# A minibinder against a Hoylesella beta helix protein

The target is a right-handed beta helix domain-containing protein from Hoylesella.

Target sequence: MEIKSIERIDETNYQQYLDNGVVVITNTLVEEIDFIGYNFSEKVVIRNCLIRNLHITGCWFEGGLIFEQCVVTDFTEHEMGGHNEEEIHIRYNVFCCFFDSFDCQFHAKVFVHNNIFIKGTSLKGNAGKPFENSFDNGLEEYDNIGKLDLD

Starting binder sequence: MVKEGELEVYEEDGSVILNIGEYRIEYTESGEALIYDEETDELIFKKFTPKTSLEIHKRYVEELEQ

The predicted pose of the binder on its target:
């Protein structure tokens, strides 16, 4: 089993991770993932990575997302995101930074479980305010550590 | 020991330790992630991880020490 190290993955080089039409990023130490403003029609799987900076503002996961068994050390932001026609799973991760997620429109069901949000997340925050996330077919969250309703 | 902001990360007895906030997280050679309350030393949670998880964290430590 081989681990990889790369400084940056973005819309210009992610195609090297296509495996039978699915974006598969695994077993990688990554300085920066930058998918700002990118729309993925493919299913995206990110598994067992250590990521310093995760920039997914304005990123649409139309084909769904599996984000699991990762550590994010420095930065995470998912604003104006979601737009998933397939399920999103965020599970078994450690977020060492504030997981900032707001103003997202989630369509297919979202599962968030067994994560450690060291500094919390805004995933369920902003209740009753304009930037509250919407979950058209529900959010199933369980067995997380940390607050999920920070603003 | 290497510090990256509030995160301390280091190798200890074959494990890699991530120390941040109220938590100490140990990635072990047996393929476990063990999450402790740093103040009380109480094990809060454990999960199985891919065996490559420890290797990735060891490489992270090595890169930070350079």
């Amino acid at each position: 089993m081989e681990i990889k190290s790369i400084e940056r993955i973005d819309e210009t080089n992610y195609q090297q991770y296509l495996d039978n039409g699915v974006v598969v990023i695994t077993n990688t130490l990554v300085e920066e993932i930058d998918f700002i403003g990118y729309n993925f029609s493919e299913k995206v799987v990110i598994r067992n990575c250590l990521i310093r900076n995760l920039h997914i503002t304005g990123c649409w996961f139309e084909g769904g997302l599996i984000f699991e068994q990762c550590v994010v050390t420095d930065f995470t932001e998912h604003e104006m995101g979601g737009h998933n026609e397939e399920e999103i799973h965020i599970r078994y991760n450690v977020f060492c930074c504030f997981f900032d997620s707001f103003d997202c429109q989630f369509h297919a069901k979202v599962f968030v479980h067994n994560n450690i949000f060291i500094k919390g997340t805004s995933l369920k925050g902003n209740a009753g305010k304009p930037f509250e996330n919407s979950f058209d077919n529900g959010l199933e969250e369980y067995d997380n550590i940390g607050k999920l309703d920070l603003d | 020991m290497v510090k990256e902001g509030e995160l301390e990360v280091y190798e200890e007895d074959g494990s890699v330790i991530l120390n941040i906030g109220e938590y100490r997280i140990e990635y072990t050679e047996s393929g476990e992630a063990l999450i402790y309350d740093e103040e009380t030393d109480e094990l809060i949670f454990k999960k199985f991880t891919p065996k490559t998880s420890l290797e990735i964290h060891k490489r992270y430590v090595e890169e930070l020490e350079q």

All structures and binding effects described here are computed, and none has been measured.

## The helix face

The first mutant combines L7V, on the binder's second strand, with R59H, on its helix. L7 rests against target T73, and R59 lies across target I3 and L29. Predicted binding is weaker than for the start, which remains the running best. The model cannot place this mutant reliably, so although both side chains are shorter, there are no contacts to explain the loss.

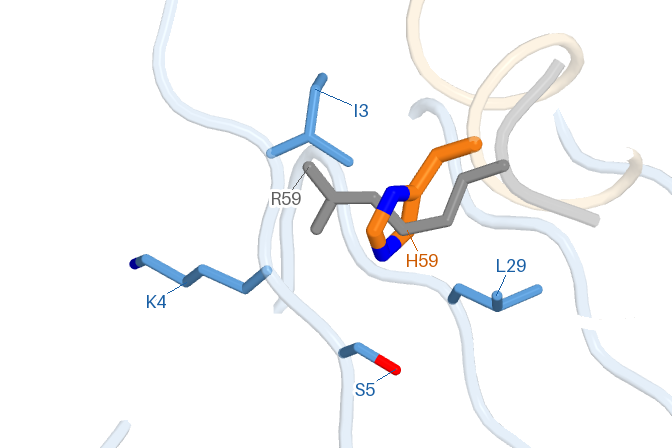
R59H near target I3, S5 and L29, with the old side chain gray, the new one orange and target residues blue. The close-ups each come from a single predicted structure, whose polar contacts are dashed; some don't hold up in repeat predictions, and the text doesn't count them.

E55N and I56S change neighbors on the helix. E55 touches target I3, while I56 sits among target I3, N27, L29 and N48. The pair scores below the start, again without a dependable pose. Serine would offer much less nonpolar surface than isoleucine, a plausible cost, but its effect cannot be separated from that of E55N.

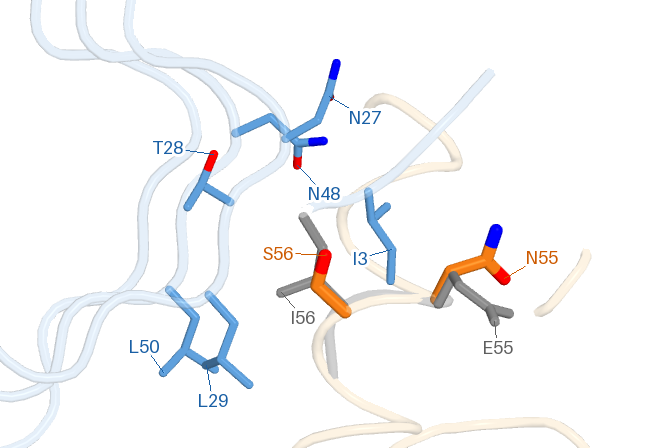
I56S and E55N laid onto the earlier design's pose, near target I3, N27, L29 and N48.

## The sixth strand and the far end of the helix

K47F replaces a sixth-strand lysine that leans on target Y92 and hydrogen bonds to its backbone. Predicted binding is much stronger, and this becomes the running best. F47 meets both Y92 and Q69 of the target; elsewhere, binder L18 reaches target V71 and binder I44 reaches target I145. A broad ring probably fits these loops well enough to outweigh the lost hydrogen bond, and may help seat the whole sheet.

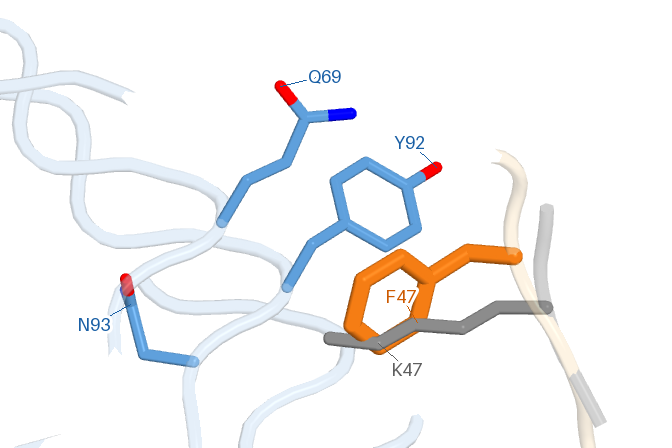
K47F beside target Q69, Y92 and N93.

Y60W changes a helix tyrosine that contacts target L29, L50 and T73 and hydrogen bonds to target R52. It is computed to be unfavorable. Tryptophan keeps the two leucines but loses T73 and the hydrogen bond, and binder L18 leaves target V71. The bulkier ring, which has no hydroxyl, seems a poorer fit for this partly polar patch.

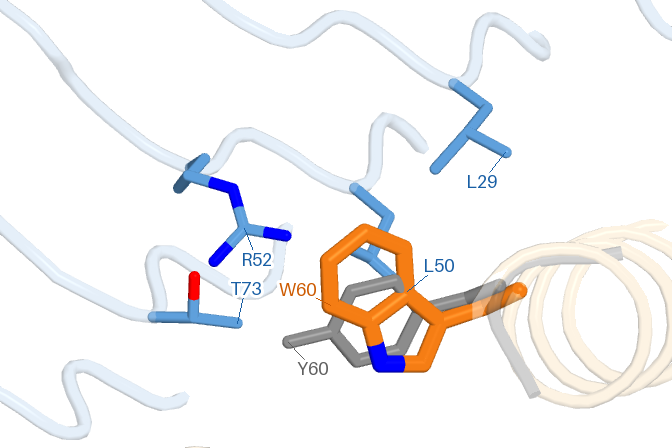
Y60W among target L29, L50, R52 and T73.

Y60F changes the same tyrosine, here together with Y27L on the fourth strand, where Y27 only grazes target V71 and V94. This mutant scores far below the running best. F60 retains the packing but not the bond to target R52, and L27 makes no lasting contact with the target. The missing hydroxyl may matter, or Y27 may support the binder's own fold.

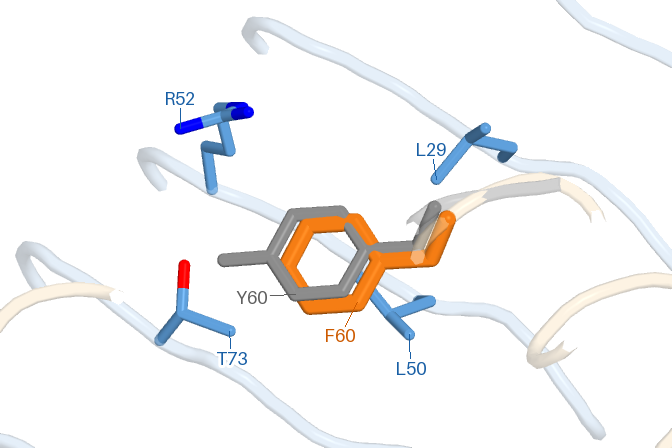
Y60F with target L29, L50, R52 and T73.

I35F and F47S fall on the fifth and sixth strands, where I35 touches target I116 and F47 covers target Q69 and Y92. By the model, the mutant is less likely to bind. F35 adds target V94, and S47 hydrogen bonds to Q69 while still touching Y92, but binder F45 shifts from target I116 and I145 to Y92. A small polar group may be a poor substitute for the ring, though the larger F35 could also disturb its neighbors.

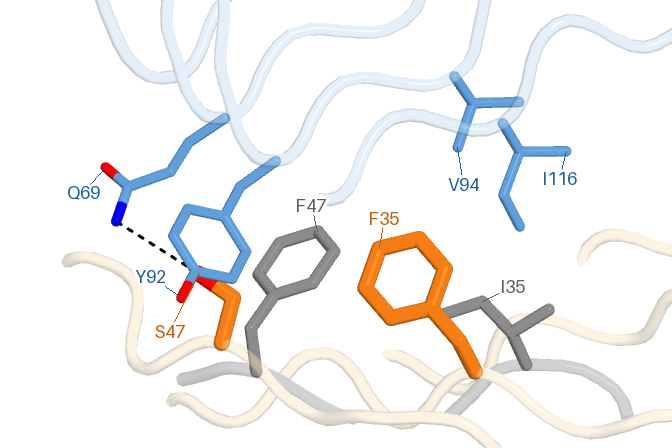
I35F and F47S near target Q69, Y92, V94 and I116.

## The polar rim

Next come E4H and T52E. On the first strand, E4 forms a salt bridge with target R52 but also sits near the like-charged target D74. At the start of the helix, T52 touches target M1 and I3 and hydrogen bonds to target N27 and N48. Predicted binding is stronger, and both changes are carried forward.

H4 lies against R52 and hydrogen bonds to D74, whereas E52 touches M1, I3 and N27 without threonine's hydrogen bonds. Relief of the repulsion at D74 is a reasonable explanation, although neither change is tested alone.

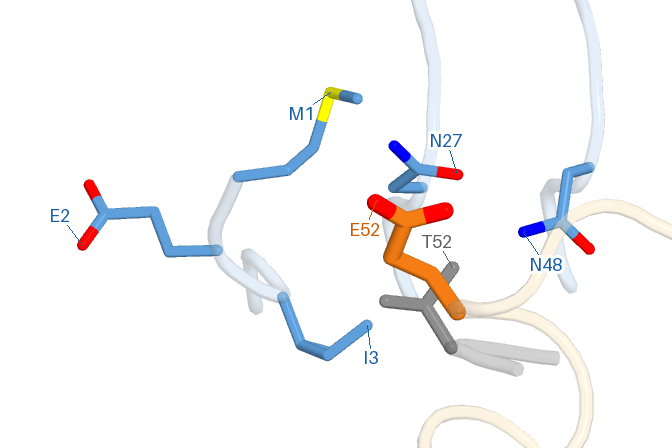
T52E beside target M1, I3, N27 and N48.

## Packing across the sheet and helix

I35L is paired with F45P. I35 rests on target I116, and F45, on the sixth strand, contacts target N114 and I145. The combination is computed to be strongly unfavorable. L35 still reaches I116, but P45 has no stable contact, and binder F47 loses target Q69. Proline is the likelier culprit, since it removes both a ring and a backbone NH and generally suits strands poorly.

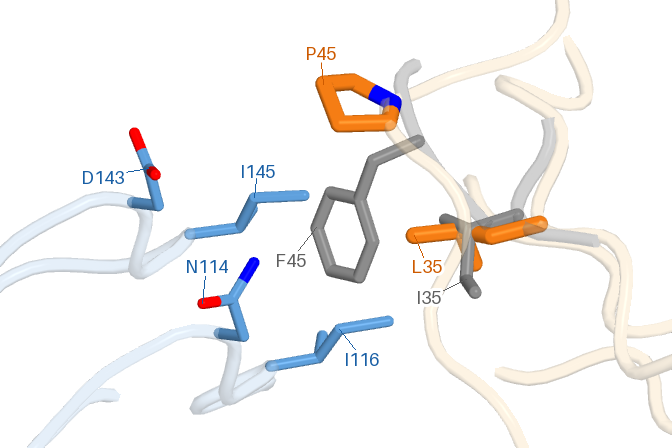
F45P and I35L near target N114, I116, D143 and I145.

Y60A trims the helix tyrosine, which in the running best lies on target L29 and L50. Predicted binding is much weaker. Alanine scarcely reaches either leucine, and binder H4 loses its hold on target D74. This single change suggests that the ring both covers the leucines and helps position nearby contacts.

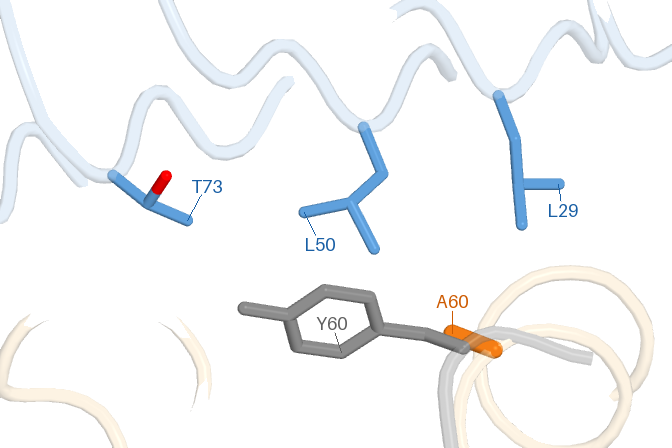
Y60A facing target L29, L50 and T73.

F47L and Y60H replace the ring on target Q69 and Y92 and the ring on target L29 and L50. The model finds this mutant far less likely to bind. H60 keeps both leucines, but L47 leaves its predecessor's partners for target N114, and the bond from binder H4 to target D74 disappears. Leucine may lack the flat face that Y92 favors, and histidine is a smaller, polar cover for a nonpolar patch.

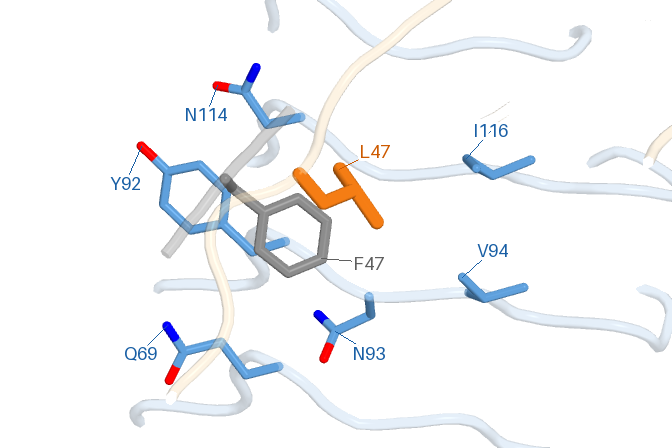
F47L among target Q69, Y92, V94 and N114.

L18W, on the third strand, comes with F47S. L18 touches target V71, and F47 again starts on target Q69 and Y92. The pair scores below the running best. W18 spreads over target L50, V71 and T73, while S47 only brushes target Y92 and N114. Any benefit from tryptophan apparently fails to offset the lost ring, though its bulk could be a cost in itself.

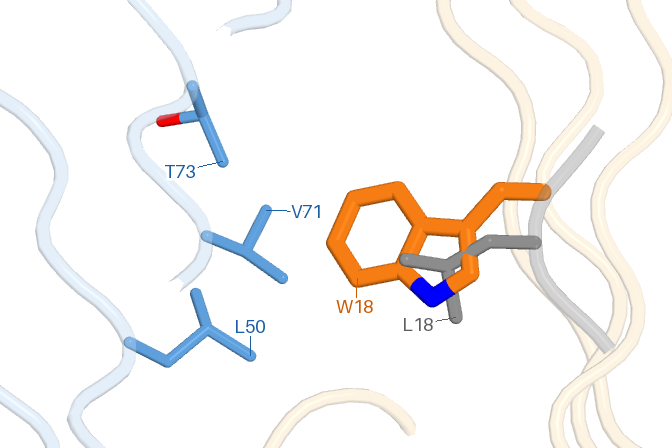
L18W against target L50, V71 and T73.

F48S and E63I alter the sixth strand and the end of the helix. F48 makes a backbone hydrogen bond with target Q69, while E63 hydrogen bonds to target S5 and touches target L29. Predicted binding is far weaker, and the binder adopts a different pose. S48 preserves the backbone bond, but I63 has no consistent partner. Losing the glutamate may release the helix end, although the shifted pose makes the cause hard to assign.

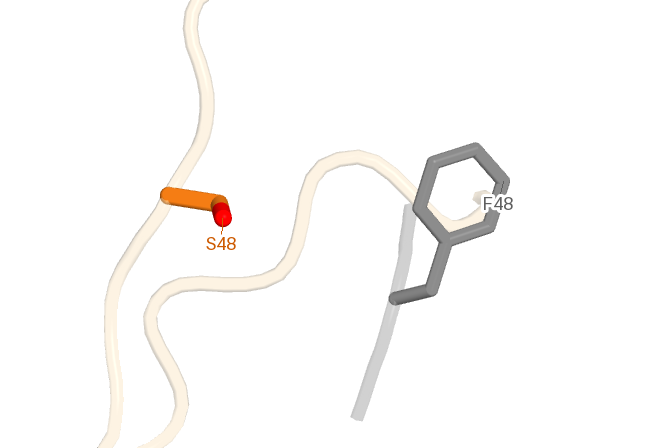
F48S, with the old binder laid onto the new pose and no target residue near enough to draw.

I20V shortens a third-strand residue lying on target C96 and I118, and R59K replaces an arginine now touching target L29. Together they are computed to be unfavorable. V20 keeps both partners, and K59 keeps L29 and adds target S5, so the contacts do not explain the decline.

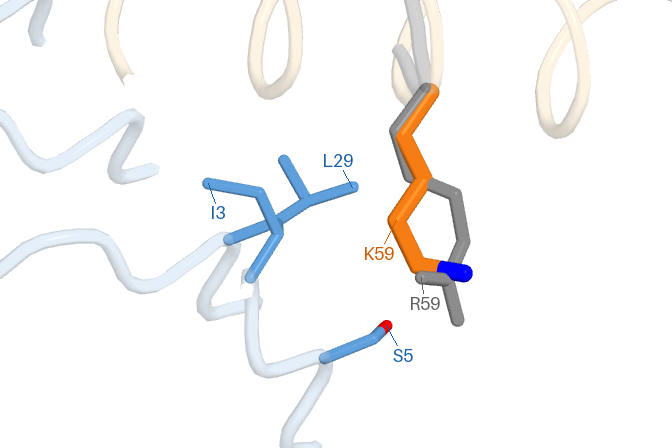
R59K near target I3, S5 and L29.

F48K and I56L revisit the strand position whose backbone bonds to target Q69 and the helix position that now touches target I3 and N27. This mutant scores above the running best and takes its place. K48 keeps the backbone bond, as serine did. L56 holds I3 and N27 and extends to target T28, L29, N48, C49 and L50. Leucine branches farther from the backbone and favors helices, so it probably fills this site better, though K48 may also contribute.

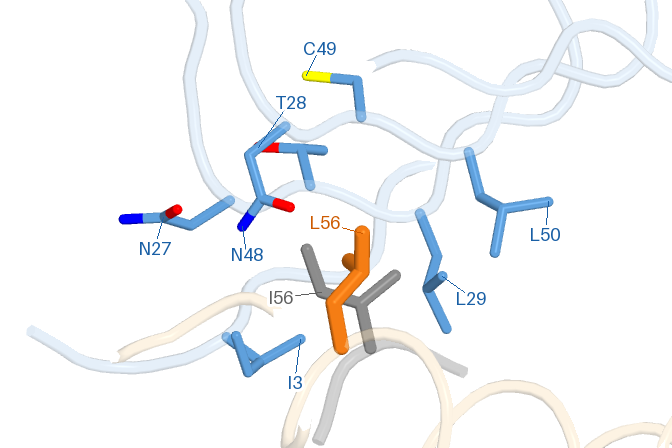
I56L among target I3, N27, T28, L29, N48, C49 and L50.

## The two edges of the sheet

H4K replaces the first-strand histidine that contacts target R52, T73 and D74 and hydrogen bonds to D74. The mutant is much less likely to bind, by the model. Lysine loses these contacts and puts its positive charge near R52, and several sixth-strand contacts also disappear. With opposite target charges side by side, either glutamate or lysine probably meets some repulsion, which a largely neutral histidine avoids.

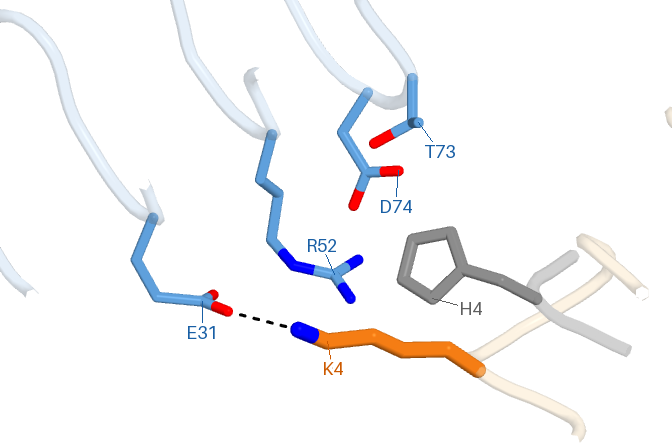
H4K beside target E31, R52, T73 and D74.

I35M changes the residue on target I116, and F47I the ring on target Q69 and Y92. Predicted binding is much weaker. M35 adds target I145, while I47 keeps Y92 but trades Q69 for target N114. Binder I44 and F45 lose target I145 and N114, respectively. This fits a preference for an aromatic ring at binder position 47, although methionine may share the blame.

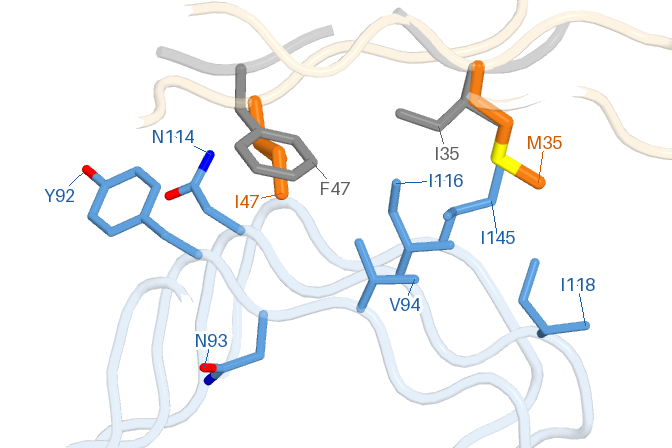
F47I and I35M, with the old binder laid onto the new pose, near target Y92, N114, I116 and I145.

## The whole interface

The best design overall carries E4H, K47F, F48K, T52E and I56L. It scores far above the start, and its interface is predicted with confidence.

Final binder sequence: MVKHGELEVYEEDGSVILNIGEYRIEYTESGEALIYDEETDELIFKFKTPKESLELHKRYVEELEQ

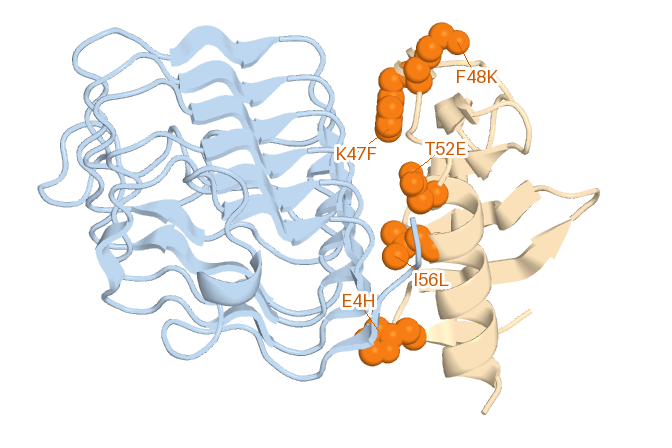
The final complex, with the target pale blue, the binder pale orange and side chains that differ from the start as orange spheres.

The predictions favor phenylalanine at binder position 47, against target Q69 and Y92, and tyrosine at 60, over target L50. At position 4 they favor histidine, which can hydrogen bond beside target R52 and D74 without carrying a charge. Each of these positions is probed by a single change. Leucine at 56, spanning the patch around target N27 and L29, also looks favorable, though it arrives as part of a pair.

Paired changes suggest, less firmly, keeping the binder's nonpolar sheet face of L18, I20, I35 and F45, along with R59 and E63 on the helix. Position 48 bonds through its backbone with every side chain tried. The predictions argue against a charged residue at 4, a nonaromatic one at 47, alanine or tryptophan at 60, and probably proline in the sixth strand. They also caution against judging a side chain by its reach alone, since a local gain often comes with losses elsewhere in the interface.